# Nanobody designs against a DUF5329 domain-containing protein

Target, a DUF5329 domain-containing protein from Pseudomonadota: MTVTRFIAALGMSMSMLMLKPLHLQGADSTEHEVRLLIDAIAASRCNFNRNGRQHTAEEAAAHLELKYARAGRHIDSADEFITQLASSSSFTGRPYLMSCEGDTLPAGEWMIDALEQIRAHTQSLDQSTVSG

Starting nanobody, numbered sequentially along the chain: QVQLQESGGGLVQAGGSLRLSCTYSGQYIDIIATGWFRQAPGKERETVATIRKSNNRQQYADAVKGRFTISRDNAKDTVYLEMNSLKPEDTAVYYCASFGLSPNRVANWNWGQGTQVTVSS

Here is the predicted structure of the unmutated complex.
């Protein structure tokens, strides 16, 4: 609370939300973003439901690493990683679910929000020259 | 919500050195990556350096490679930016930011207040 007021007093409270459309990214950027997403899954301490079975956050991250290692050369963006590899079982089509302290949500939706946040500082940098 | 505090900024002559510190505190589940960013007047904010917690992989902007070093001290919950061979074009407000998880499992960037670095000729 007190620290939040200091941040707000310096004008930092909401200015970082200057948004811009998606820009093109190279292969190194895609791998960087995917690695951050997988690290975020591992760090979540949530349980993951895959095809009706429960998995730890660490197991879910390891599974996603395996999928990326096998198919990542066919993935041109972190958006494609989420939609094609990380949101649902390619075999059953069932969505992967995250359960965090009683709250359950589709893992794909969580990762889309996380990716948007990963990119927000990059888009904020682009926007600072435009919105002045 | 994680809280970040930068320190170590100031005025230095060209060719000099500074060490910036970024200390974490507050409520968080984990920090996934930390970075230093800078914004000069009239310019866009740019990434300077990042470090991933999981493997300590470091990345640097081309403009600072070989001159700046990012590092972590897990025991002190602190990330450093060692800045050497400073040039007037390094003059900017330097921000620490971390990508991490809050207790409600929202992943986002959290920003410090910034610290001014001024490099005089």

All structures were computed rather than measured, so every binding effect is a prediction.

## The CDR2 periphery

With N55→R applied to the binder, predicted binding was enhanced. The starting nanobody had no reliable placement on the target, whereas this design did. R55 made no lasting contact, so the contacts did not explain the gain. This design became the reference, the base for further mutations.

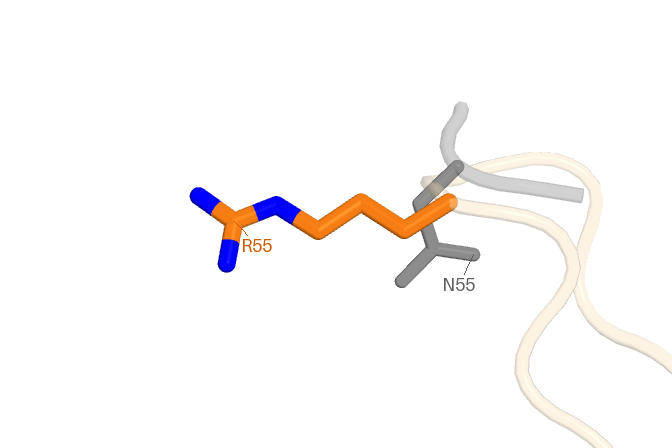
N55→R, with no target residue near enough to draw; close-ups show old side chains in gray, new ones in orange and target residues in blue. Each close-up shows one of several predicted models, with close polar atoms joined by dashes; some don't hold up in repeat predictions, and the text doesn't count them.

## CDR1 and CDR3 along the target helices

Following Y28→G and F99→L, the modelled complex showed impaired binding and no dependable pose. Binder Y28 had made no persistent contact, while F99 had rested against target Q117 and I118. Lost aromatic packing or a more flexible CDR1 could have been responsible.

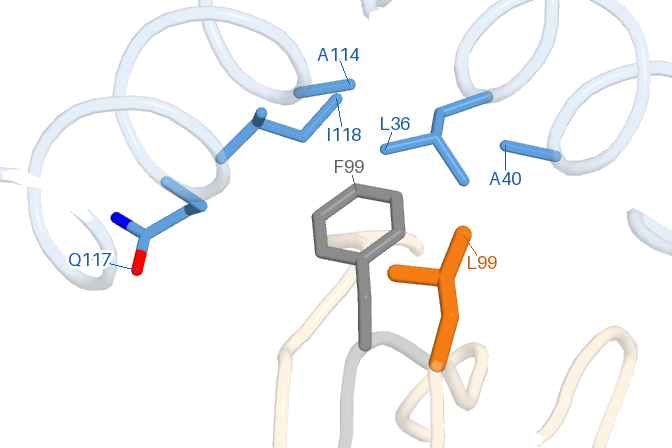
F99→L beside target L36, A40, A114, Q117 and I118.

The predicted consequence of D30→S and L101→V was roughly preserved binding. Serine only grazed target A43, where aspartate had packed. Valine kept target A43 and S44 but no longer reached W110, while binder R105 gained packing against target E101, perhaps compensating. Neither mutation was kept.

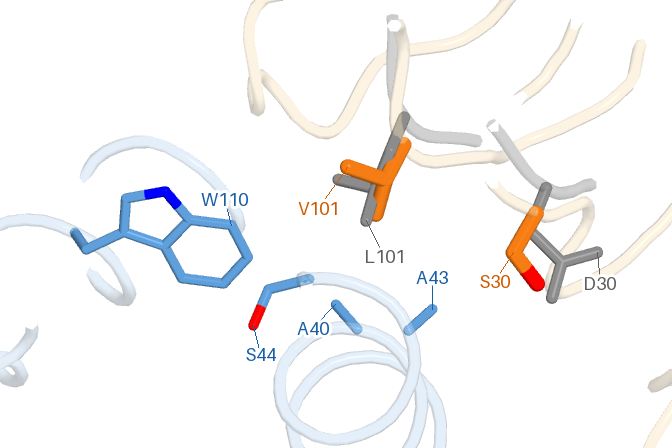
L101→V and D30→S with target A40, A43, S44 and W110.

The binder bearing I29→V and W109→N was predicted to stick far worse than the reference, and could not be placed reliably. Binder I29 had no stable contact, but W109 had hydrogen-bonded to the backbone of target Q117 and lain against H121. Losing the broad indole ring seemed the likelier cause.

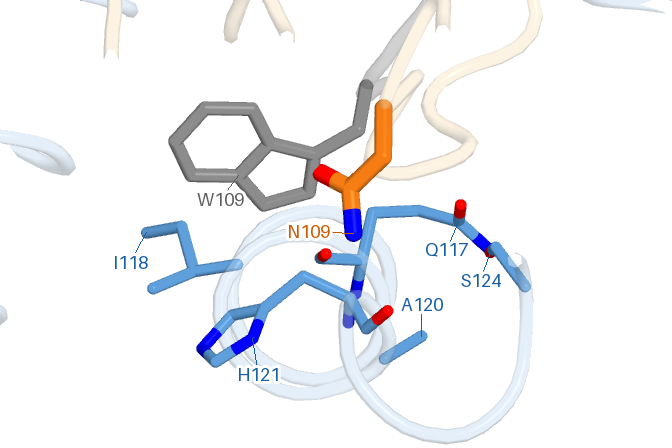
W109→N, laid onto the reference pose, near target Q117, I118 and H121.

L101→I probably made little difference to computed binding. The pose moved, with isoleucine retaining target A43, S44 and W110 and adding A40; binder R105 again met target E101. This patch appeared to accept several branched aliphatic side chains. The reference kept leucine.

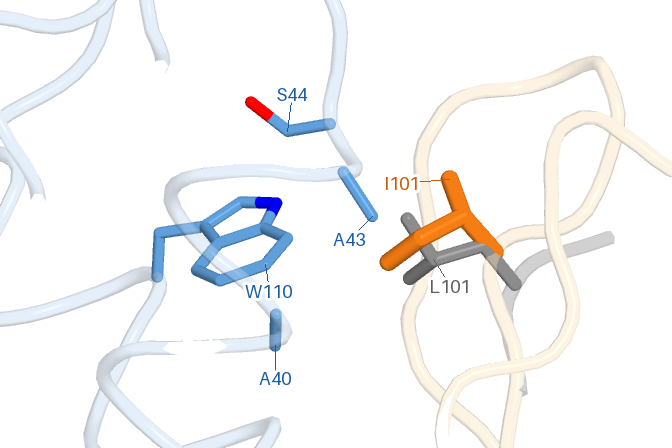
L101→I with target A40, A43, S44 and W110.

## The flanks of CDR1 and CDR2

With T34→I and Q58→T on the binder, predicted affinity increased relative to the reference. Neither position touched the target consistently, before or after. The pose changed, suggesting an indirect effect on how the loops sat, though the contacts gave no explanation. Both mutations entered the reference.

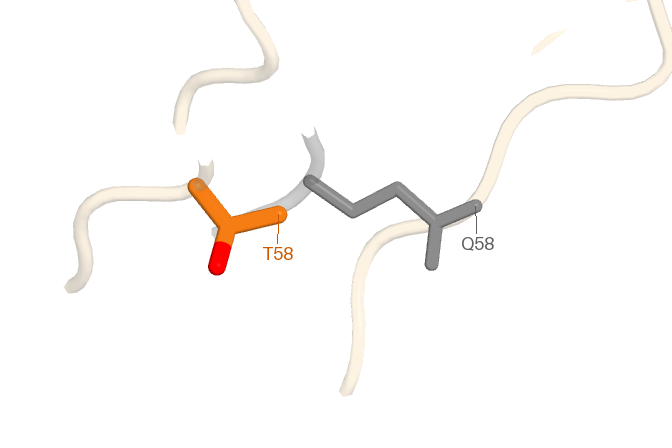
Q58→T, with no target residue within drawing distance.

## CDR3 around target W110

With P103→S and A107→L applied, expected binding was reduced. Binder position 103 stayed out of steady contact. Alanine had touched only target A114, whereas leucine also reached A40, W110 and Q117. However, the binder shifted: its L101 left target S44 and W110, and its R105 lost a backbone hydrogen bond to W110. The added bulk may have displaced these neighbours.

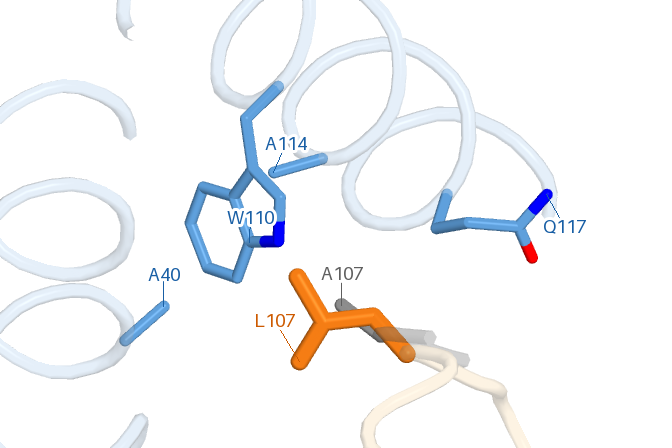
A107→L among target A40, W110, A114 and Q117.

Following P103→S, R105→S and A107→L, the complex showed severely impaired predicted binding and no trustworthy pose. Binder R105 had formed a salt bridge with target E101, hydrogen bonds with the S44 backbone and W110, and packing with S44 and C100. Since only R105→S distinguished this design from the previous one, arginine apparently helped anchor the loop in this background. Neither design was carried forward.

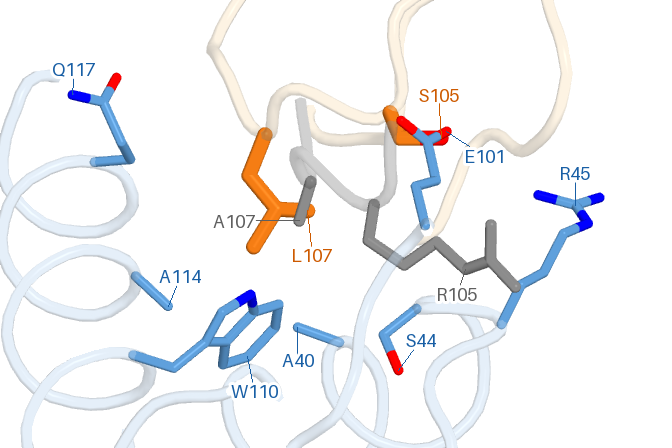
R105→S and A107→L with target A40, S44, E101, W110 and A114.

## The loops facing target R35 to R45

The computed consequence of D30→R and R52→T was weakened binding. Binder D30 had formed a salt bridge with target R45, and arginine put two positive charges together instead. Binder R52 had paired with target D39 and packed against R35 and L36, despite sharing R35's charge; threonine merely brushed D39. A new salt bridge from binder K65 to target D28 apparently did not cover these losses.

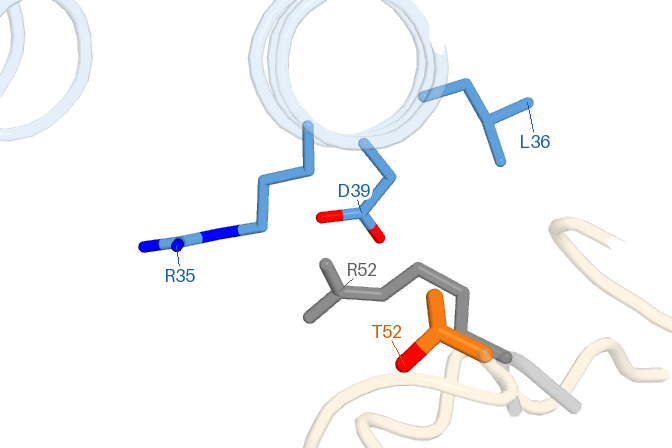
R52→T beside target R35, L36 and D39.

The binder bearing R52→K, S54→V and L101→G was expected to stick far worse than the reference, and its placement became uncertain. Lysine kept the charge that had paired binder R52 with target D39, and binder S54 had only skimmed D39. Glycine removed the side chain covering target A43, S44 and W110, a plausible but unisolated cause. The reference stood.

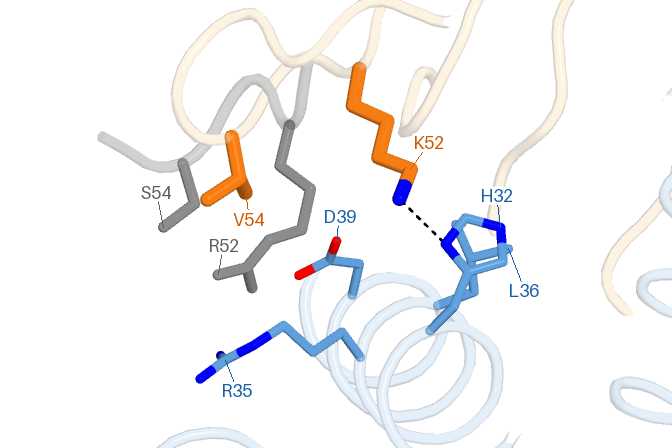
R52→K and S54→V near target H32, R35, L36 and D39.

## Between the target helices

D30→R, F99→L and A107→L together improved predicted binding. In a shifted pose, binder R30 remained near the like charge of target R45, but packed against it and A43 and hydrogen-bonded to the A43 backbone. Binder L99 lay on target L36, where phenylalanine had met Q117 and I118. Binder L107 extended from target A114 to A40 and I118.

Each mutation had earlier appeared in a losing design, so their value seemed to depend on context. Perhaps the smaller residue at 99 made room for the larger one at 107, which took over target I118. All three joined the reference.

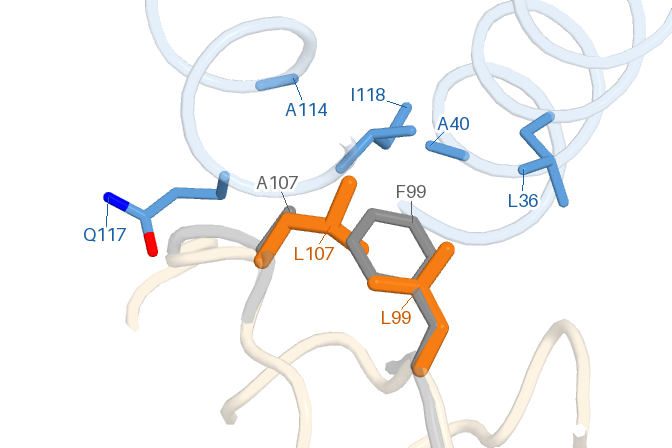
A107→L and F99→L with target L36, A40, A114, Q117 and I118.

With A33→T, R105→Q and W109→G on the binder, modelled affinity fell far below the reference, and no convincing pose remained. Binder A33 had scarcely met target L36. Binder R105 had hydrogen-bonded to target S44 and W110 and leaned on C46 and C100. Binder W109 had bonded to the backbones of target Q117 and I118 and covered H121. Altering both CDR3 anchors probably mattered most.

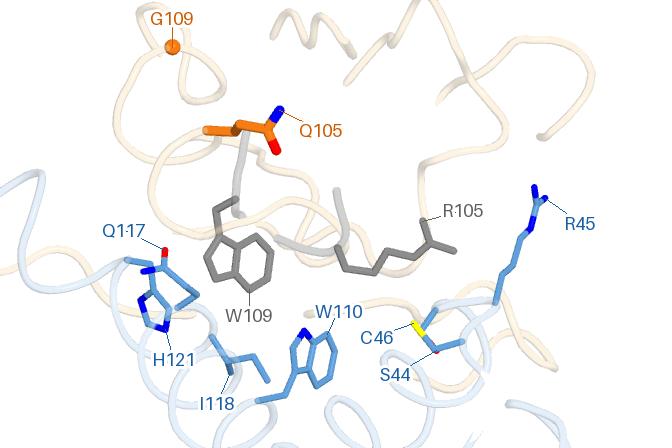
R105→Q and W109→G, laid onto the reference pose, with target S44, C46, W110, Q117 and H121.

With A33→M, R52→T and P103→S applied, computed binding was enhanced. Methionine packed against target L36, which alanine had hardly reached. Threonine gave up the salt bridge to target D39 and only grazed H32 and L36, but removed a positive charge beside R35. Binder S103, like the proline, made no lasting contact.

Elsewhere, binder R57 gained packing with target R35, and binder L107 with target Q117, while binder T47 moved its hydrogen bond with target H121 to that residue's backbone. Binder L99 lost target L36, and binder W109 lost its bond to target I118. Methionine's nonpolar cover of L36 may have made R52 dispensable. All three mutations were carried forward.

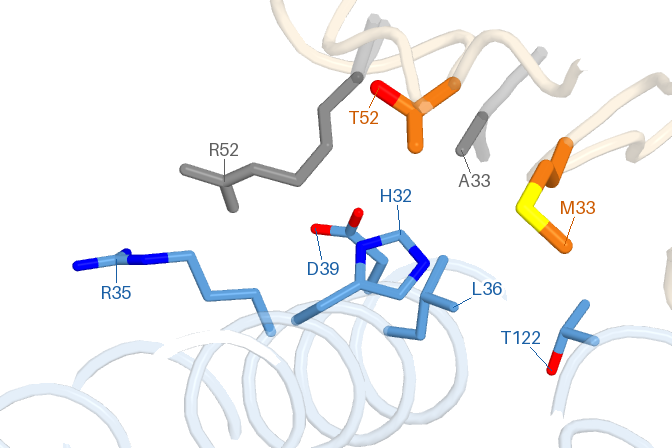
R52→T and A33→M with target H32, R35, L36, D39 and T122.

## CDR3 near target E101 and W110

Following R105→G and W109→N, the modelled complex showed greatly impaired binding. Glycine kept only the backbone hydrogen bond to target W110, losing the S44 bond, the E101 salt bridge and packing with C46, C100 and E101. Asparagine hydrogen-bonded to target Q117 and H121 and still touched H121, but lost T122.

As the pose moved, binder M33 reached target H121 and T122, binder L99 reached target Q117, and binder W111 left H121. The new contacts apparently could not replace two large side chains, and the design was dropped.

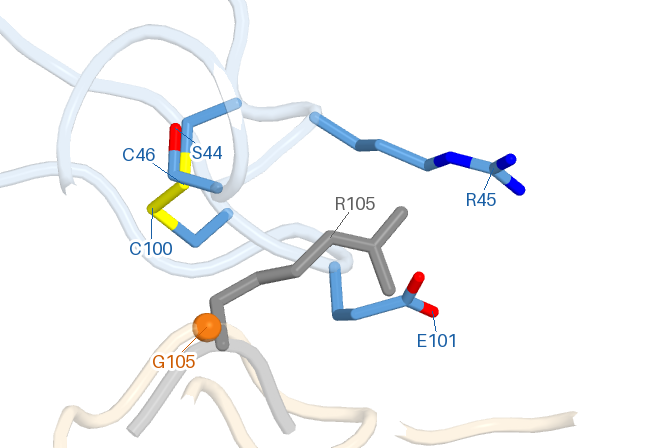
R105→G beside target S44, R45, C46, C100 and E101.

The predicted consequence of R105→S and V106→R was strengthened binding. Serine lost target C46 and E101 but, unlike glycine, retained the S44 backbone hydrogen bond and C100 packing along with the W110 bond. Binder V106 had made no steady contact; arginine lay against target W110 and formed a salt bridge with D113. Binder Q59 also gained a hydrogen bond to target H32.

Serine at 105 had been costly earlier, so the neighbouring arginine or the intervening mutations probably made it acceptable. Both mutations were kept.

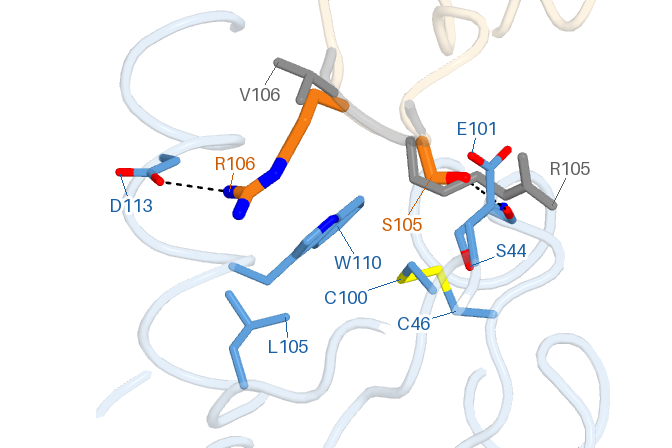
R105→S and V106→R with target S44, C100, E101, W110 and D113.

## The whole interface

That last design was the best overall, with far better predicted binding than the start and a confidently modelled interface. It carried D30→R, A33→M, T34→I, R52→T, N55→R, Q58→T, F99→L, P103→S, R105→S, V106→R and A107→L.

Final sequence: QVQLQESGGGLVQAGGSLRLSCTYSGQYIRIIMIGWFRQAPGKERETVATITKSRNRTQYADAVKGRFTISRDNAKDTVYLEMNSLKPEDTAVYYCASLGLSSNSRLNWNWGQGTQVTVSS

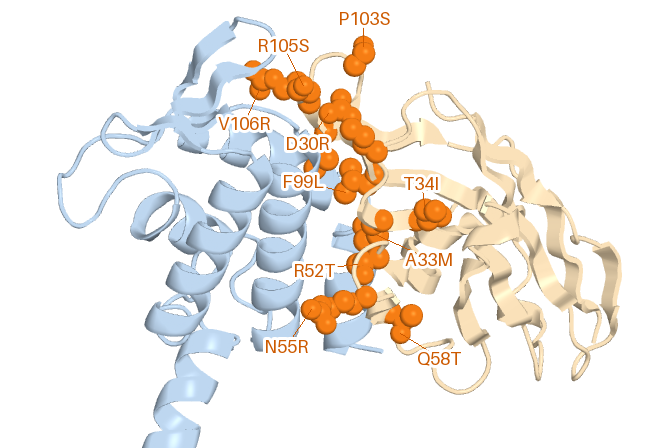
The final complex, with the target in pale blue, the binder in pale orange and side chains that differ from the start as orange spheres.

The predictions favored nonpolar side chains across the target helices: binder I32 and M33 on target L36, binder L99 and L107 around target I118, and a branched aliphatic residue at binder 101 against target A43 and S44. Aromatic binder residues F37, W109 and W111 gathered around target H121, with W109 also hydrogen-bonding to the target's Q117 backbone.

Around this core, the favored design paired binder R57 with target D39 and binder R106 with target D113. Binder position 105 suited a hydrogen-bond donor to the target's S44 backbone, either arginine or, alongside R106, serine.

The predictions disfavored every design that replaced binder W109 or put glycine at 101 or 105, although none of these changes was tested alone. They also argued against enlarging binder 107 while F99 remained, and against giving up a salt bridge without adding packing or another charge pair nearby.